# Mutations in a nanobody modelled against nitrate reductase

A loop tryptophan, flanked by prolines and a methionine, is the most distinctive residue of this site on a nitrate reductase from Pseudomonadota. The binder is a nanobody of 118 residues, numbered sequentially along its chain rather than by an antibody scheme. All structures, and all judgments of whether a mutation helps or hinders binding, come from computation rather than measurement.

Target sequence: MLKTTSRNAGKIEAVRQIKDWTRERFGLDDEVPVMVAEVACGLPGCPPIETIVTFWTAPETRHAFKAFKPATDVTVDDLPPSWMKNAIISDRDDLSCC

Starting nanobody: QVQLVEYGGGSVQAGGYLRLSCVASGSIFIINFAGWYRQAPGKERELVASISSGGSTYYADSVKGRFTISRDNAKNTVYLQMNSLKPEDTAVYYCAAWIYSGGYRVYWGQGTQVTVSS

Predicted complex (target, then binder):
Amino acid sequence: MLKTTSRNAGKIEAVRQIKDWTRERFGLDDEVPVMVAEVACGLPGCPPIETIVTFWTAPETRHAFKAFKPATDVTVDDLPPSWMKNAIISDRDDLSCC
Amino acid sequence: QVQLVEYGGGSVQAGGYLRLSCVASGSIFIINFAGWYRQAPGKERELVASISSGGSTYYADSVKGRFTISRDNAKNTVYLQMNSLKPEDTAVYYCAAWIYSGGYRVYWGQGTQVTVSS
């Protein structure tokens, strides 16, 4: 049994699930790039891992949101509601945690 | 439990300015996104401006260059500076926020009236 492989497979599946939820929530075509990444945070009182979801509805229109948990712990309820789609437009990647 | 309260609404003549505040209170870990929405009589509620936890901003085209959103994380407060006001800006302005406090939830304020007379 490859525990490292199983843990990586779990993260890969979680990332796929978050992309699927994101496409469904915001009505995204298959051609819209969606990225999911975990970011470490060393600050006291912050979760050690955050998940950032980014998608581009146009070349200069970047949307992003965070869940303050590892990708494997993210649920559909961690996604913003559909009416916030424009509210999460961000012109720059903000890497500061929590 | 979390509450949002808007302050700073009122009446002003065209060309004037107002500053709105949205104060969040309660058990708050982080305000992931906050935004100002407005609703004029007979119209749908529309996004005016939003700001992320990291300070990235978005503005509706109708307010770009006139309105500025900012936040003070230590006070859990979001501001909307509204300059060069026009009668078309007349609306009830609502603060909304996507807040984590053991889970994500959306919170809305009660709204504050902004009236711009010509």
């Amino acid at each position: 049994m490859l525990k490292t492989t199983s843990r990586n497979a779990g993260k890969i599946e979680a990332v796929r699930q978050i992309k699927d939820w994101t496409r469904e929530r915001f009505g995204l075509d298959d051609e819209v790039p969606v990225m999911v990444a975990e970011v470490a945070c060393g600050l006291p009182g912050c979760p050690p891992i955050e998940t950032i979801v980014t998608f581009w509805t146009a070349p200069e229109t970047r949307h992003a949101f965070k869940a303050f948990k590892p990708a494997t712990d993210v649920t559909v309820d961690d996604l913003p509601p559909s009416w916030m789609k424009n509210a999460i437009i961000s012109d720059r990647d903000d890497l500061s945690c929590c | 439990q979390v509450q949002l309260v808007e302050y700073g609404g009122g009446s002003v003549q065209a060309g004037g300015y107002l500053r709105l505040s949205c104060v969040a209170s309660g058990s708050i870990f982080i305000i992931n996104f906050a935004g100002w929405y407005r609703q004029a009589p007979g119209k749908e509620r529309e996004l005016v401006a939003s700001i992320s936890s990291g300070g990235s901003t978005y503005y509706a085209d109708s307010v770009k260059g006139r309105f500025t959103i900012s936040r003070d994380n230590a006070k859990n407060t979001v501001y909307l500076q509204m300059n060069s006001l026009k009668p078309e800006d007349t609306a009830v302005y609502y603060c909304a926020a996507w807040i984590y406090s053991g889970g994500y939830r959306v919170y809305w304020g009660q709204g504050t009236q902004v009236t711009v007379s010509s």

In the starting model, the tryptophan, target Trp83, lies against binder Tyr37, Val106 and Trp108. CDR1 and CDR3 meet around target Phe68, while CDR2 runs beside target Ala87 and the polar loop that follows. Each design is built on the current lead, initially this nanobody, and compared with it.

## 1. Ser52 to Leu

Binder Ser52, in CDR2, only grazes target Asp94. With Leu in its place, the design ranks worse and is set aside. The model yields no reliable binding pose, so contacts cannot explain the decline.

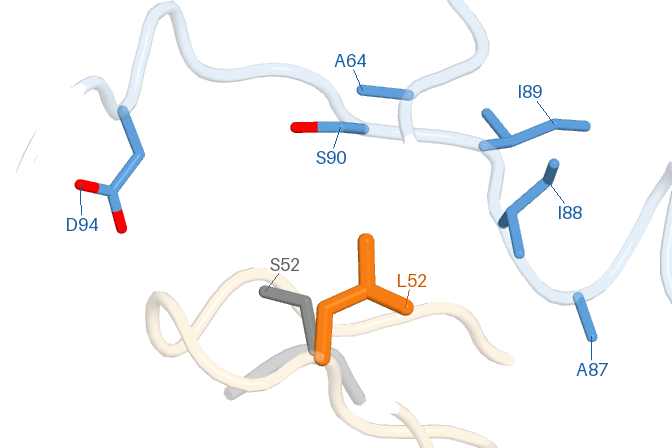
Ser52 to Leu near target Ile88, Ser90 and Asp94, with the old side chain in gray, the new one in orange and target residues in blue. Only one of the repeated predictions is pictured each time, with dashes for its possible hydrogen bonds; the text goes by what most predictions agree on, which may be fewer bonds.

## 2. Ser50 to Lys

Binder Ser50, in CDR2, rests on target Ala87 and hydrogen bonds to its backbone. Lys is expected to reduce affinity sharply, and the lead stands. No dependable pose emerges, but a long, charged side chain probably fits poorly where a small hydroxyl meets the target's main chain.

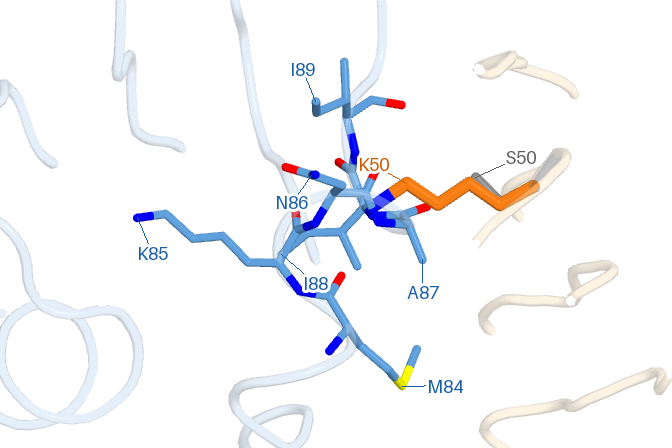
Ser50 to Lys, laid onto the earlier pose, beside target Asn86, Ala87 and Ile88.

## 3. Ser56 to Gly

Binder Ser56, in CDR2, lies against target Ser90 and hydrogen bonds to it and to the Arg92 backbone. Predicted affinity is higher with Gly, and this design becomes the current lead.

Gly56 only brushes the loop, but neighboring binder Thr57 gains hydrogen bonds to target Asp91 through both backbone and side chain. Binder Asn32 loses its bond to the target Lys66 backbone. Glycine's small size and flexibility may let the two main chains pair, outweighing the lost bonds.

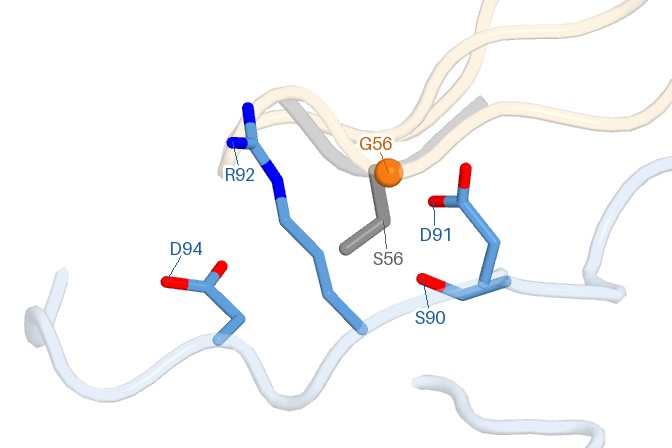
Ser56 to Gly beside target Ser90, Asp91 and Arg92.

## 4. Ser52 to Thr and Trp98 to Arg

In the current lead, binder Ser52 skims target Ser90, and Trp98 in CDR3 rests on target Met84. The double mutant ranks far worse and is dropped. Its pose is uncertain. Placing a charge on a nonpolar surface is a plausible cause, although neither mutation is tested alone.

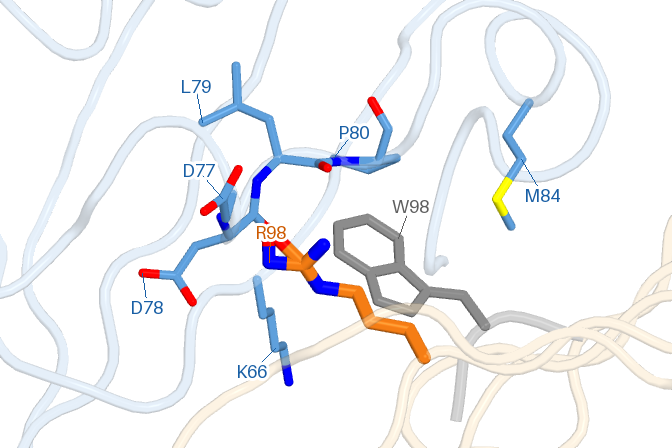
Trp98 to Arg among target Asp78, Leu79, Pro80 and Met84.

## 5. Ile30 to Ala, Phe33 to Ile and Tyr58 to Thr

In CDR1, binder Ile30 contacts target Cys98, and Phe33 contacts target Phe65 and Ile88. Tyr58, in CDR2, lies on target Ile89. Predicted affinity decreases steeply, leaving the lead unchanged.

Ala30 now touches Phe68, Ile33 touches Met84, Ala87 and Ile88, and Thr58 stays on Ile89. Binder Asn32 regains its bond to Lys66, but Thr57 loses its bonds to Asp91. That loss, or looser packing by the smaller side chains, may be responsible.

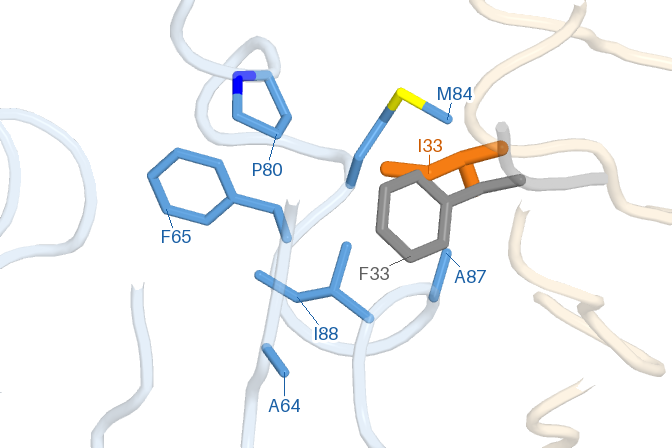
Phe33 to Ile among target Phe65, Met84, Ala87 and Ile88.

## 6. Tyr104 to Phe

Binder Tyr104, in CDR3, hydrogen bonds to the backbone of target Lys66. Removing its hydroxyl is predicted to improve binding, and Phe104 joins the current lead.

The ring sits against target Phe68 and Asp78. Binder Asn32 recovers its bond to the Lys66 backbone, and Trp98 gains contact with target Pro81. The hydroxyl seems dispensable, perhaps because Asn32 can satisfy that backbone instead.

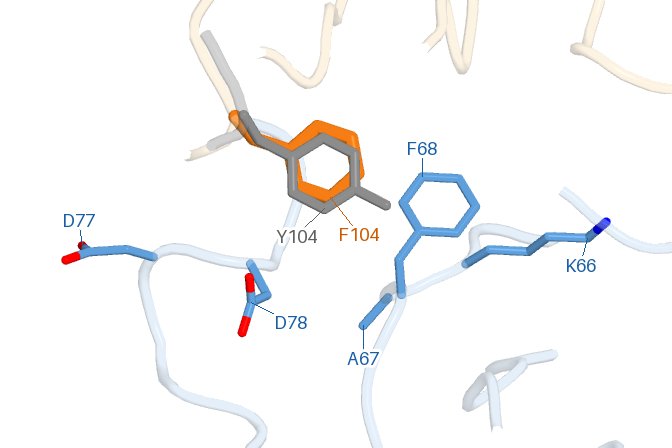
Tyr104 to Phe near target Lys66, Phe68 and Asp78.

## 7. Phe29 to Leu, Asn32 to Asp and Val106 to Lys

In CDR1, binder Phe29 contacts target Pro47 and Cys98, and Asn32 bonds to the Lys66 backbone. Val106, in CDR3, sits against target Pro81 and Trp83. Predicted affinity is much lower, so the design is discarded.

The complex cannot be modelled with confidence. Asp cannot donate a hydrogen bond as Asn does, and Lys brings charge to a hydrophobic patch, so either could contribute.

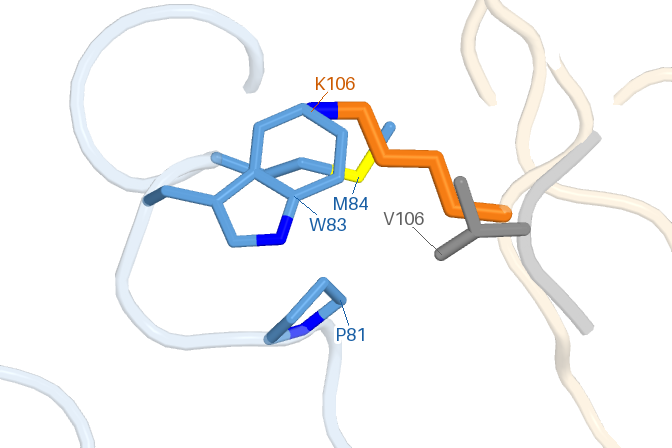
Val106 to Lys, laid onto the earlier pose, beside target Pro81, Trp83 and Met84.

## 8. Ser52 to Leu, Thr57 to Ser and Tyr100 to Trp

Binder Ser52 scarcely reaches target Ser90, Thr57 bonds to Asp91, and Tyr100 in CDR3 lies on Phe68. Together the mutations are expected to enhance affinity, and all three pass into the current lead.

Leu52 nestles against target Ile88 and Ser90, Ser57 keeps the backbone bonds to Asp91, and Trp100 spans Phe68 and Lys69. Binder Ser53 and Gly55 gain bonds to the target Cys98 backbone and Arg92, respectively. Broader packing may explain the gain. Because Leu52 alone ranked worse in design 1, it either depends on its new surroundings or is offset by the other mutations.

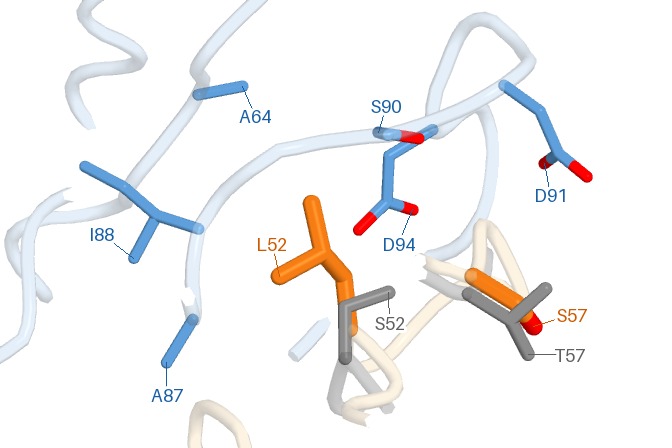
Thr57 to Ser and Ser52 to Leu near target Ile88, Ser90 and Asp91.

## 9. Gly56 to Ser

Binder Gly56 makes only glancing contact with target Ser90, Asp91 and Arg92. Restoring Ser is predicted to impair binding severely, so Gly stays.

Ser56 regains its bonds to Ser90 and the Arg92 backbone. However, binder Gly54 loses a backbone bond to Arg92, and Ser57 loses its main-chain pairing with Asp91. As in design 3, close backbone approach appears to matter more than this side chain's own bonds.

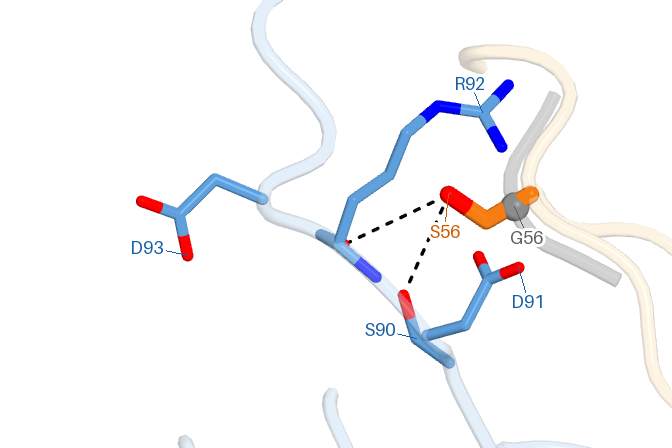
Gly56 to Ser beside target Ser90, Asp91 and Arg92.

## 10. Asn32 to Arg, Gly54 to Met and Ser57 to Pro

Binder Asn32 bonds to the target Lys66 backbone and touches Phe68. Through their backbones, Gly54 bonds to target Arg92 and Asp94, and Ser57 to Asp91. The variant ranks much worse and is not retained.

No trustworthy pose is found. Proline lacks a backbone NH, Met could restrict the CDR2 turn, and Arg adds bulk and charge, but their effects cannot be separated.

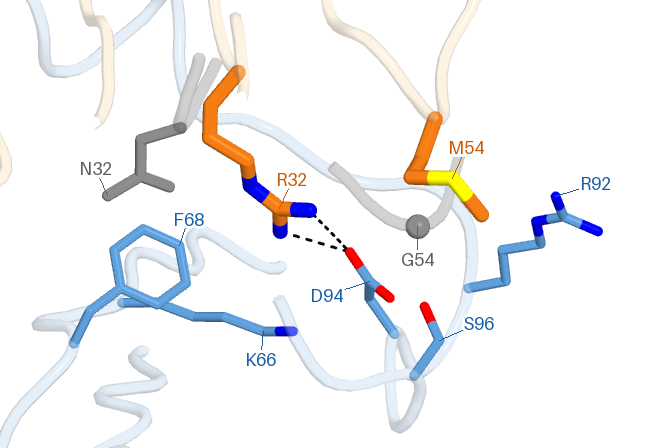
Asn32 to Arg and Gly54 to Met near target Lys66, Phe68, Arg92 and Asp94.

## 11. Ile30 to Val

Binder Ile30 bridges target Phe68 and Cys98. With Val, predicted affinity decreases, and Ile is kept.

Val30 touches only Phe68. Binder Phe29 gains contact with target Gly45 and Pro47, while Ser53 loses its bonds to Lys66 and Cys98. Like Ala in design 5, Val seems too short to reach the target's terminal cysteine.

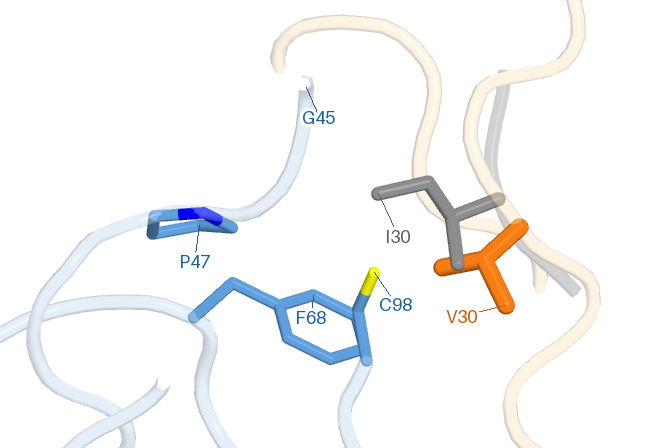
Ile30 to Val near target Pro47, Phe68 and Cys98.

## 12. Phe33 to Tyr, Gly56 to Ser and Ser57 to Thr

Binder Phe33 sits among target Pro80, Met84, Ala87 and Ile88. Gly56 skims the Ser90 to Arg92 loop, and Ser57 bonds to Asp91. A large reduction in affinity is expected, and the lead holds.

The model gives no credible pose. Ser56 alone was strongly unfavorable in design 9 and could account for this result.

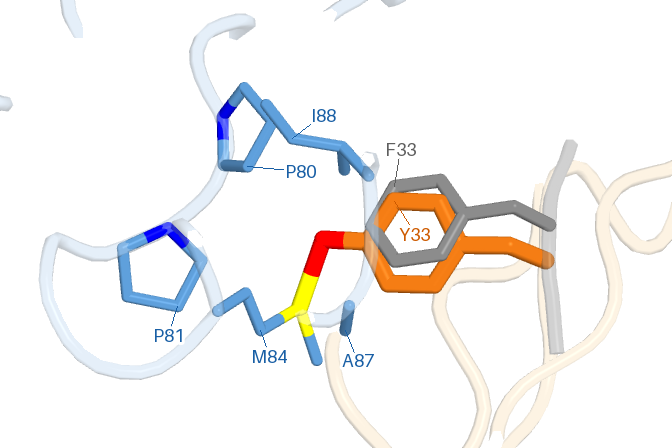
Phe33 to Tyr among target Pro80, Met84, Ala87 and Ile88.

## 13. Asn32 to Asp and Phe33 to Tyr

Binder Asn32 contacts target Lys66 and Phe68, while Phe33 occupies the nonpolar patch around Met84 and Ile88. Predicted affinity is far lower for the pair, and neither is adopted.

The pose is again unresolved. Burying a hydroxyl or a carboxylate may be costly, but each mutation appears only in combinations, so the cause remains open.

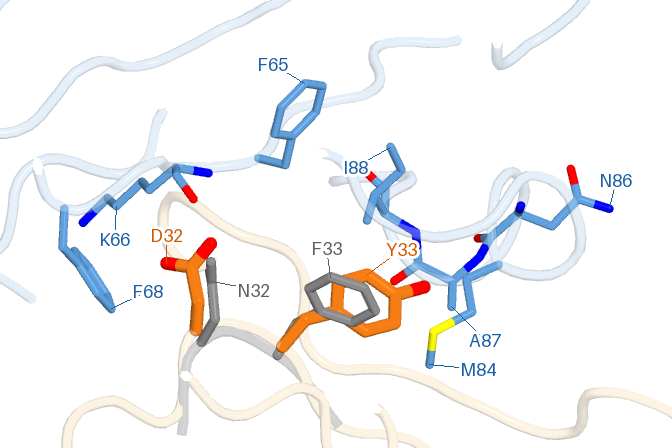
Phe33 to Tyr and Asn32 to Asp, laid onto the earlier pose, near target Lys66, Phe68, Met84 and Ile88.

## 14. Asn32 to Ser and Ser53 to Gly

Binder Asn32 touches target Phe68 and bonds to the Lys66 backbone. Ser53, in CDR2, bonds to target Lys66, Asp94 and the Cys98 backbone. Predicted affinity increases, making this the current lead.

Ser32 keeps only the Phe68 contact, and Gly53 just grazes target Ser96. The contacts do not explain the gain, since hydrogen bonds are lost. Smaller residues may relieve crowding, though neither can be credited alone.

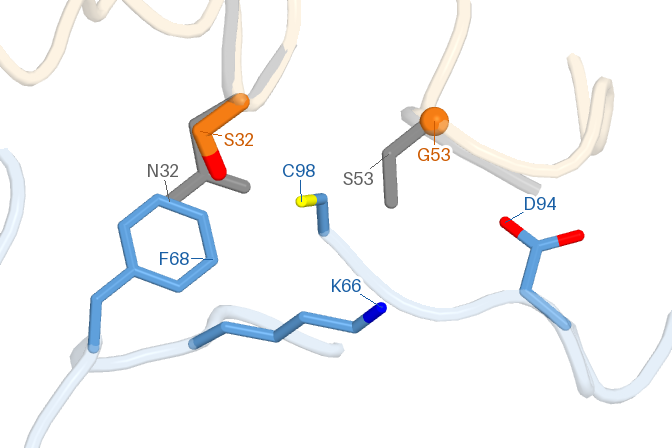
Ser53 to Gly and Asn32 to Ser near target Lys66, Phe68, Asp94 and Cys98.

## 15. Ser32 to Tyr, Gly56 to Leu and Val106 to Ile

Binder Ser32 touches target Phe68, Gly56 brushes Ser90 and Arg92, and Val106 rests on Pro81 and Trp83. This combination is predicted to impair binding greatly and is set aside.

No pose is well supported. All three residues grow, and Leu56 is a likely obstacle where even Ser is disfavored.

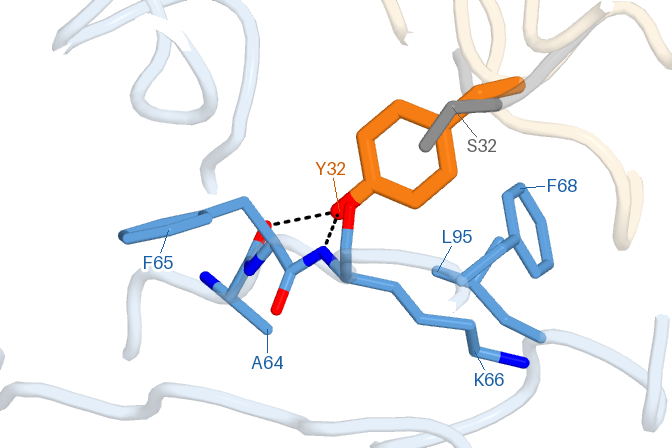
Ser32 to Tyr near target Phe65, Lys66 and Phe68.

## 16. Gly56 to Tyr, Trp98 to Ala and Phe104 to Trp

Binder Gly56 lies close to target Ser90 and Arg92, Trp98 covers Leu79, Pro80 and Pro81, and Phe104 contacts Phe68 and Asp78. The design ranks far worse, and the lead is unchanged.

Without a reliable pose, the cause is uncertain. Tyr56 may obstruct CDR2, Ala98 removes a broad nonpolar face, and Trp104 may crowd its neighbors.

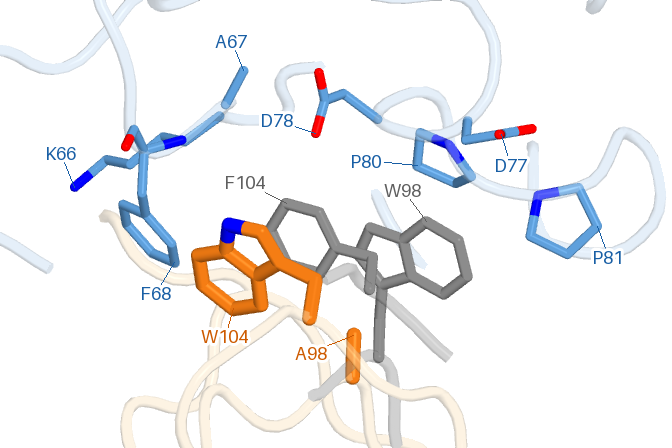
Phe104 to Trp and Trp98 to Ala, laid onto the earlier pose, near target Phe68, Asp78, Pro80 and Pro81.

## The final design

Design 14 is the best overall. It ranks far better than the starting nanobody, and its interface is predicted with confidence. It carries Asn32 to Ser, Ser52 to Leu, Ser53 to Gly, Ser56 to Gly, Thr57 to Ser, Tyr100 to Trp and Tyr104 to Phe.

Final nanobody: QVQLVEYGGGSVQAGGYLRLSCVASGSIFIISFAGWYRQAPGKERELVASILGGGGSYYADSVKGRFTISRDNAKNTVYLQMNSLKPEDTAVYYCAAWIWSGGFRVYWGQGTQVTVSS

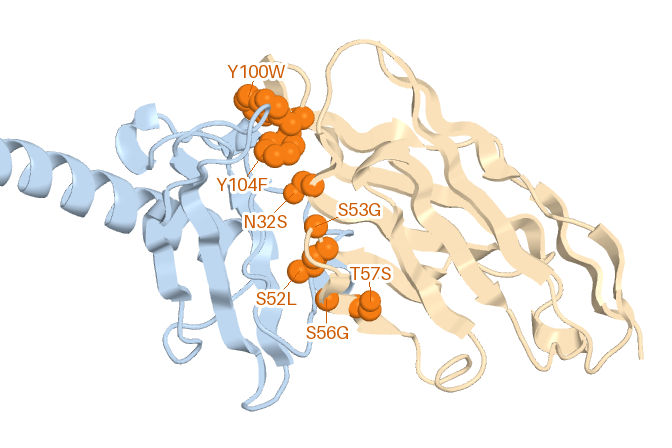
The final complex, with the target in pale blue, the binder in pale orange and side chains that differ from the start as orange spheres.

## What the target wants from a binder

The predictions favor broad hydrophobic coverage. Target Phe68 is surrounded by binder Ile30, Ser32, Trp100 and Phe104, with single mutations supporting Ile over Val at 30 and Phe over Tyr at 104. Binder Phe33 and Trp98 cover the surface from target Leu79 to Ile88, and every combination altering either ranks far worse. Target Trp83 keeps its nonpolar partners, binder Tyr37, Val106 and Trp108.

In CDR2, the models favor a small Ser50 against target Ala87 and a glycine-rich turn, above all Gly56. In the final model, this turn bonds to target Arg92 through the backbones of Gly54 and Gly55, although the earlier pairing with Asp91 is no longer evident. Binder Leu52 and Tyr58 cover target Ile88 and Ile89, with Leu52 favored only in combination.

The predictions argue most directly against a side chain at binder position 56, Lys at 50 and a shorter residue at 30. Less certainly, they disfavor charge at 98 or 106 and charge or bulk at 32. Side-chain hydrogen bonds need not be preserved for their own sake, since every predicted improvement here gives up at least one.